# A helical minibinder on the edge of a pyrophosphokinase

The starting design was a 69-residue minibinder whose two helices lay against 2-amino-4-hydroxy-6-hydroxymethyldihydropteridine pyrophosphokinase from a Spirochaetota bacterium. None of these binders was made or assayed, so every structure and outcome is a prediction.

Target sequence: MVATAYILLGSNMGDSYRYIALAIEKLSTLENTIIAQQSSVIVTKPLEYTRQPDFVNTVVALHTQLSPETLLKKLQDIEHSLGRVRNTPKGPRTIDCDILLYDDTVCKTSTLILPHPQIYTRPFAAQLLLEINNDIIDPLSHKPLREVVLCHQ

Starting binder: RAEELRREREEVERIIVETIEIIEGGILQYKRTGSMTPLEGRFLRNHIRFLANLLRELREILEEERRLQ

In silico complex, binder last:
């Protein structure tokens, strides 16, 4: 069954715009998947007390026949192929690829949490998601997401 | 169950139209520029393959809808 998934891409290492572009290129060639839309690109500050470069962020909507678990694995392969290094747990990253939503799926496993918590805790993530689709229904509350999230309050 | 299948059918139909529009756009861009890079070729083939899979999914939904009537 085809689903719509929303992927948050973030980078704050090296040429962050180039890493974002490379990640999108790799997404565009995933099996059983196409890119439907992309949000604008925004710059955000890192966590309050760290000395890291700013993050470049964007959201990509995919139409996919991959399961949430298989999609997650493909995203992890993209992160690895672009040189994601985890030598420092909170250090800068070449690329992060997070699944924000996968249709209205709600799940919480050791590896996959849907809807992704960042939707509710990070105003920029909600902002970019609503830019693509302002009519999203929050899978947890069943209310329009725009009425639930911080970026409009 | 029948209402779920109707919603699924309508969603698949919408995505089929979107996919066709993307394929057409890629072909028109090739005609305009006179070139197609390896990446653009893979992109177009991926969308064509995805369209074929969507048509298979649509047929399966239609078959199941018939069984519920």

On the binder's first helix, E8 lay against target M1, I15 against target V2 and H63, and T19 against target I34, while E18 hydrogen-bonded to target H63. On the second, F50 sat among target N32, T33, I34, H63 and Q65, flanked by hydrogen bonds from N46, N53 and E57. Each mutant was built on the incumbent, the best design so far, and compared with it.

## The first helix and the target's strands

The first mutant, E to F at position 11 with I to L at position 22, ranked higher and became the incumbent. Binder E11 had only grazed target T4, whereas the phenyl ring packed against target V2 and H63, and L22 settled onto target I34. Better nonpolar coverage probably helped, though either mutation could have supplied it.

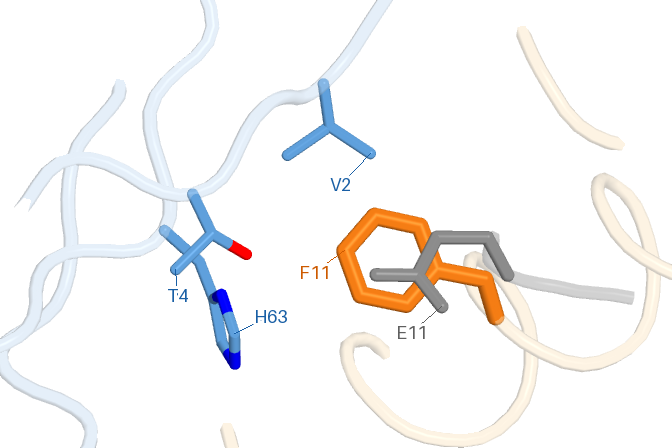
E to F at position 11 near target V2, T4 and H63, with the old side chain gray, the new one orange and target residues blue. The close-ups each come from a single predicted structure, whose polar contacts are dashed; the text counts only contacts that most of the models share.

Changing E to L at position 8, E to D at position 18 and R to L at position 42 ranked far lower. No reliable pose emerged. The original side chains had reached target M1, H63 and T29, respectively, and the shorter aspartate may have fallen short of the histidine.

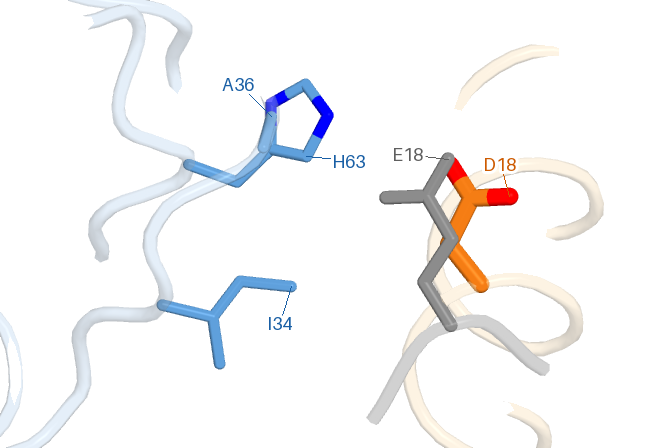
E to D at position 18, with target I34, A36 and H63.

With I to L at position 15 and T to V at position 19, the mutant ranked far lower. L15 added a contact with target I34, while position 19 remained marginal. Elsewhere, binder E18 lost its hydrogen bond, and L54 and E57 lost contacts with target V2, suggesting that the new shapes disturbed the seating of both helices.

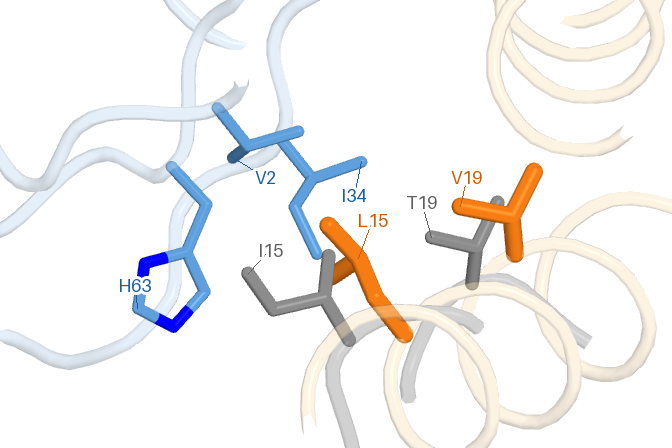
I to L at position 15 and T to V at position 19, with target V2, I34 and H63.

## The target's helix and the histidine patch

E to D at position 21, together with L to H at position 39, ranked higher and was carried forward. Neither acid at 21 held a steady target contact, and H39 packed on target E25 and T29 as leucine had. Histidine may suit those polar neighbors, but the contacts did not explain the gain.

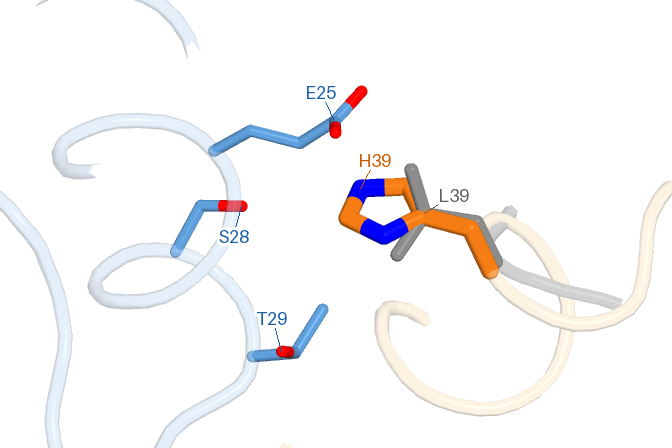
L to H at position 39 beside target E25, S28 and T29.

Next came F to L at position 11 and E to I at position 18, which ranked far lower. I18 packed on target I34, where the glutamate had only brushed the surface in this incumbent. L11, however, kept no steady contact, apparently lacking the ring's reach toward target V2 and H63.

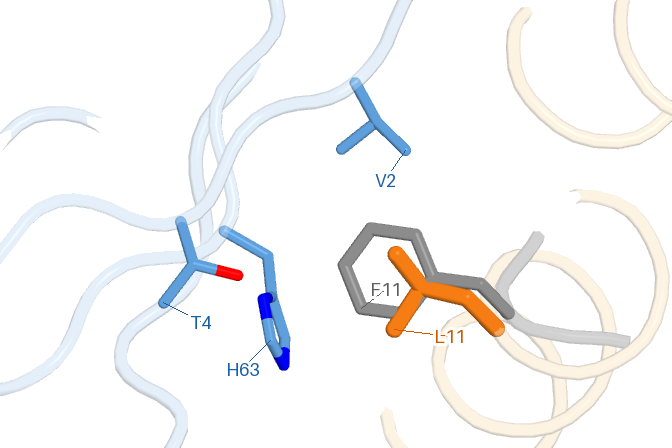
F to L at position 11, with target V2, T4 and H63.

## The loops and the center of the interface

A mutant carrying N to D at position 46, F to Y at position 50 and E to D at position 57 ranked far lower. It could not be placed with confidence. Binder N46 had hydrogen-bonded to the backbone of target T29, and aspartate lacks its donor amide. Tyrosine added a hydroxyl in close quarters, and D57 shortened the reach to target V2 and Q65. Any of these could have hurt.

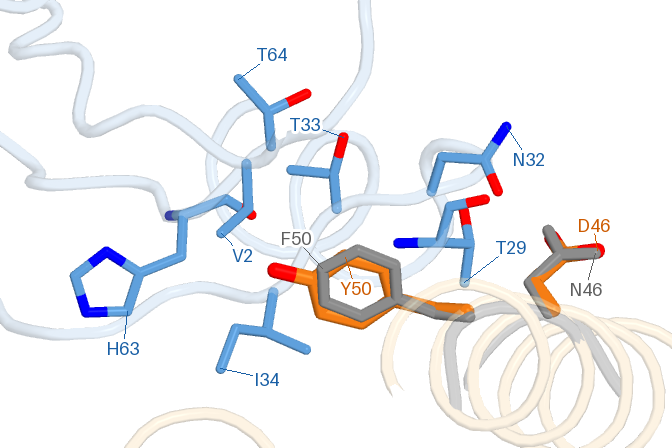
F to Y at position 50 and N to D at position 46, laid onto the earlier pose, with target T29, N32, I34 and H63.

The combination of E to A at position 8, I to V at position 15 and N to S at position 53 ranked far higher and took over as incumbent. Position 8 stayed peripheral, V15 kept target V2 and H63, and the hydrogen bond from position 53 moved from target N32 to Q65. Binder F11 also gained target A3, and T19 regained target I34. Smaller side chains may have let the helices settle closer, although no mutation was isolated.

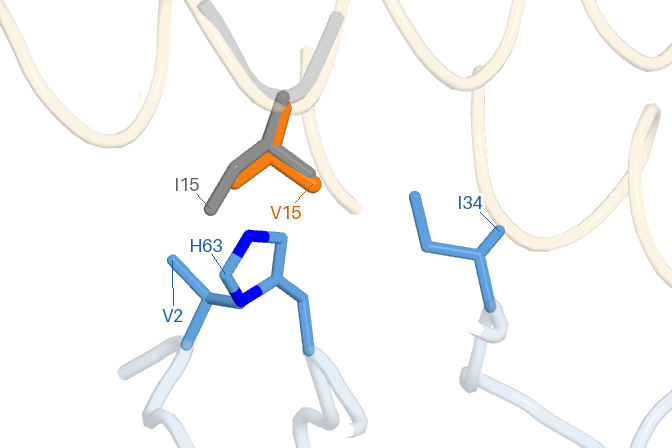
I to V at position 15 among target V2, I34 and H63.

F to H at position 50 plus E to V at position 57 ranked far lower. The pose became uncertain. Histidine put a smaller, polar ring against target I34 and its neighbors, and valine could not reproduce the glutamate's hydrogen bonds to target Q65 and the V2 backbone.

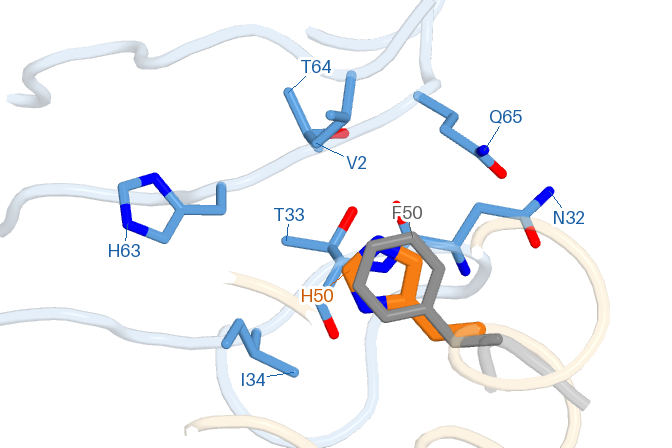
F to H at position 50, laid onto the earlier pose, with target N32, T33, I34 and Q65.

Substituting V to T at position 12, L to V at position 22 and F to L at position 50 ranked far lower. Position 12 still only skimmed target V2, and V22 kept target I34. L50 no longer reached target Q65, and binder H39 and R42 came off target T29. Leucine may have underfilled the ring's site.

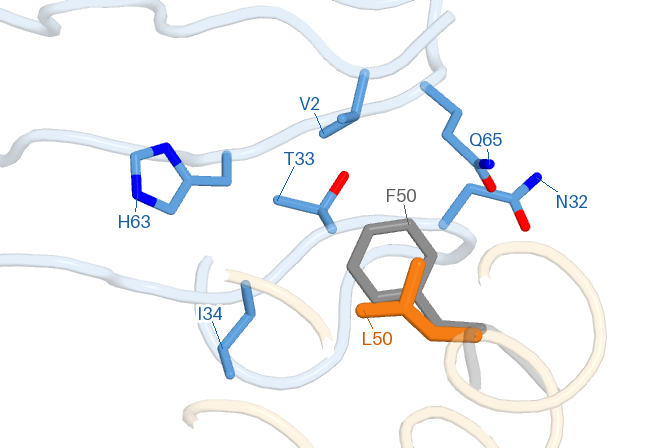
F to L at position 50, with target N32, T33, I34 and Q65.

## Around target V2, I34 and H63

The pair F to N at position 11 and E to N at position 18 ranked lower. N11 traded the ring's packing for a hydrogen bond to the target V2 backbone, and N18 kept the bond to target H63. These polar contacts may have softened the loss, but binder L22 and H39 both lost their packing.

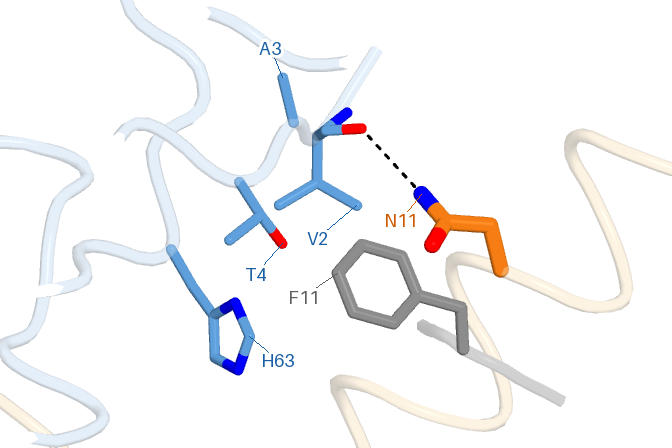
F to N at position 11, with target V2, A3, T4 and H63.

V to T at position 15 with H to N at position 47 ranked far lower. T15 retained only glancing contact with target V2 and H63, and N47 loosened from target I34. Threonine is nearly valine's size, so polarity, rather than bulk, seemed the likelier problem at 15.

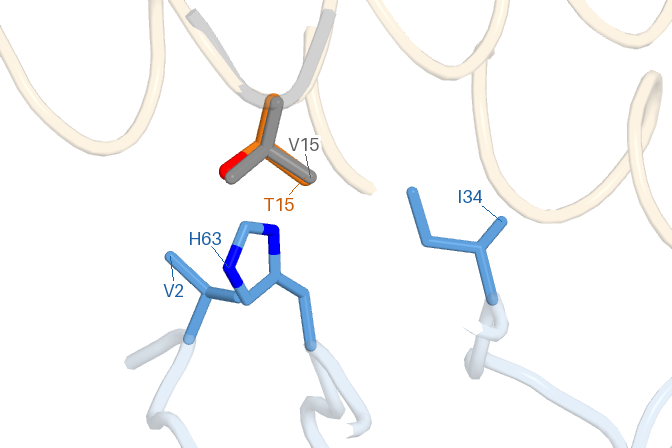
V to T at position 15 near target V2, I34 and H63.

Making V to I at position 15, F to K at position 43 and L to E at position 54 gave a mutant that ranked far lower. I15 and K43 kept their predecessors' partners, the latter target S28. E54 largely let go of target V2, plausibly because a carboxylate is a poor neighbor for valine.

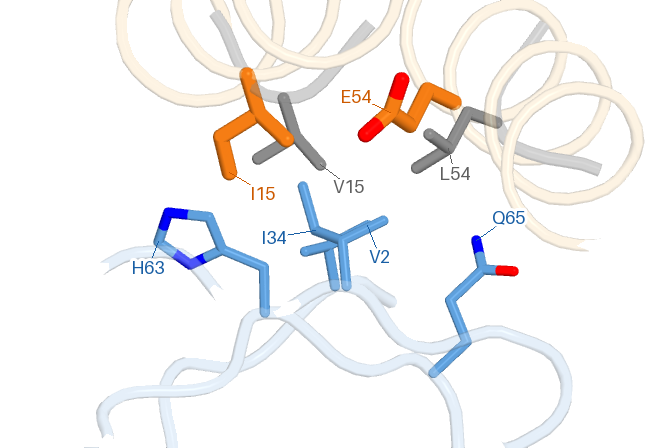
V to I at position 15 and L to E at position 54, with target V2, I34, H63 and Q65.

Two methionines, E to M at position 18 and F to M at position 50, ranked far lower. M18 packed on target I34, A36 and H63 but gave up the hydrogen bond, and M50 missed target Q65. Flexible nonpolar chains apparently did not make up for the acid and the rigid ring.

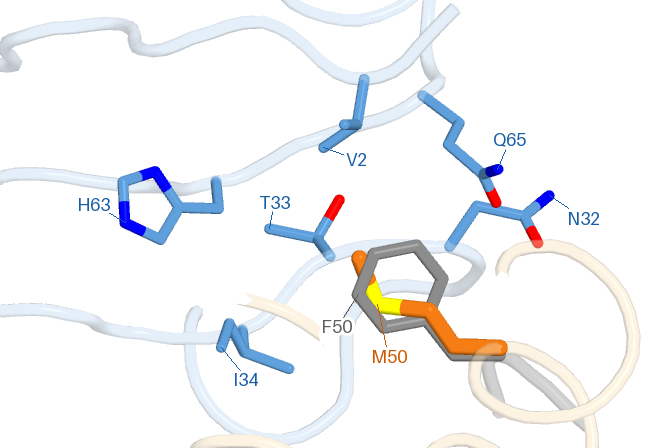
F to M at position 50, with target N32, T33, I34 and Q65.

V to I at position 15 with L to Q at position 54 also ranked far lower. There was no dependable pose. Both original residues had packed on target V2, and since isoleucine had been accommodated earlier, the polar glutamine was the stronger suspect.

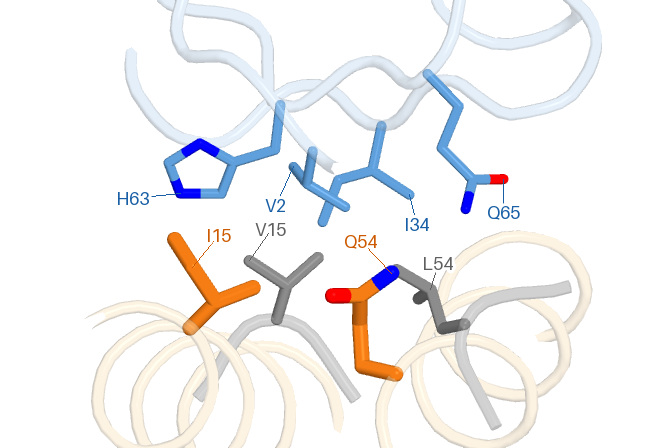
V to I at position 15 and L to Q at position 54, with target V2, I34, H63 and Q65.

T to W at position 19 and R to T at position 42 together ranked far lower. The binding mode was unresolved. An indole may have overcrowded the spot where threonine met target I34, while T42 had much less reach than arginine toward target T29.

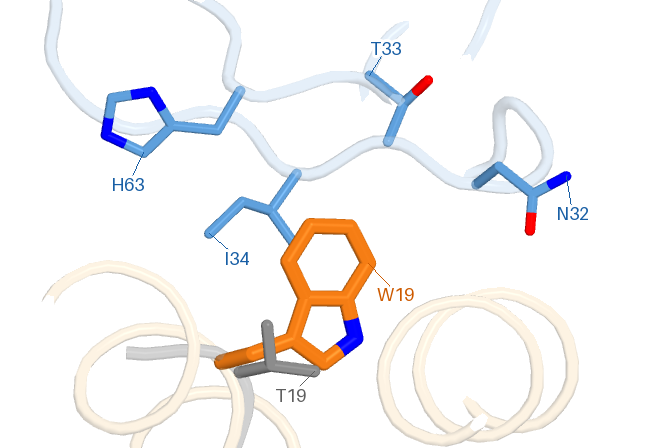
T to W at position 19, laid onto the earlier pose, with target N32, T33, I34 and H63.

The mutant with V to L at position 15 and L to N at position 22 ranked far lower. It too lacked a trustworthy pose. Leucine again may have fitted poorly between target V2 and H63, and asparagine replaced a nonpolar partner of target I34.

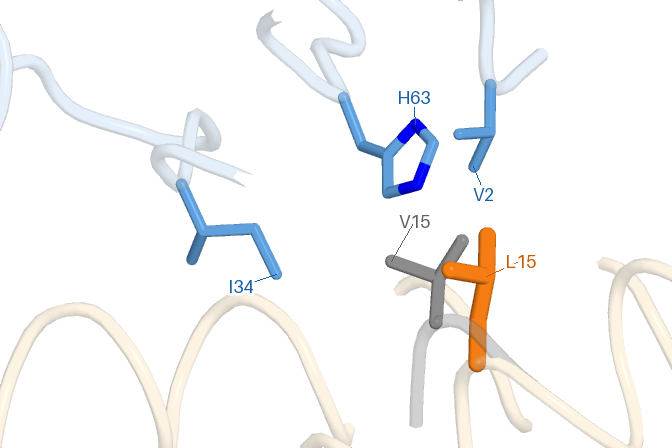
V to L at position 15, with target V2, I34 and H63.

## The target's amino terminus

E to L at position 18 with E to R at position 57 ranked far lower. L18 exchanged the bond to target H63 for packing on target I34 and A36. R57 only brushed target M1 and lost the bonds to target V2 and Q65, probably because arginine cannot accept hydrogen bonds as a carboxylate does.

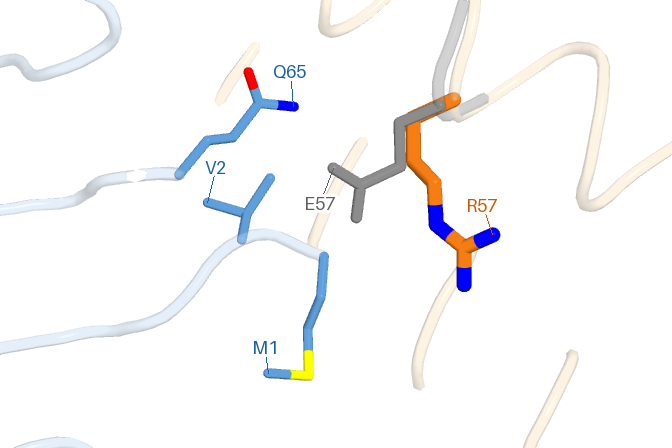
E to R at position 57, with target M1, V2 and Q65.

## What the target asks of a binder

The best design carried A8, F11, V15, D21, L22, H39 and S53. It ranked far higher than the start, with a confidently predicted interface.

Final binder: RAEELRRAREFVERVIVETIDLIEGGILQYKRTGSMTPHEGRFLRNHIRFLASLLRELREILEEERRLQ

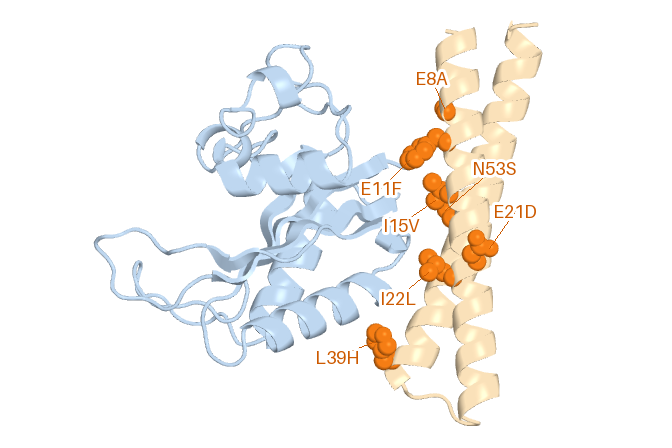
The final complex, with the target pale blue, the binder pale orange and side chains that differ from the start as orange spheres.

Because mutations always came in groups, each positional preference is an inference. The predictions favored nonpolar cover for target V2 and H63, from an aromatic ring at binder position 11 and a compact valine at 15, with leucine at 54 also covering target V2. They favored phenylalanine at 50 across target N32 to I34 and Q65, with T19, L22 and H47 around target I34.

Around that core, the favored binder offered hydrogen bonds from E18 to target H63, N46 to the target T29 backbone, S53 to target Q65, and E57 to target Q65 and the V2 backbone. Binder H39, R42 and F43 covered the target's helix. The predictions argued against leucine at 15, polar residues at 15 or 54, a bulky residue at 19, and replacing F11, E18, F50 or E57.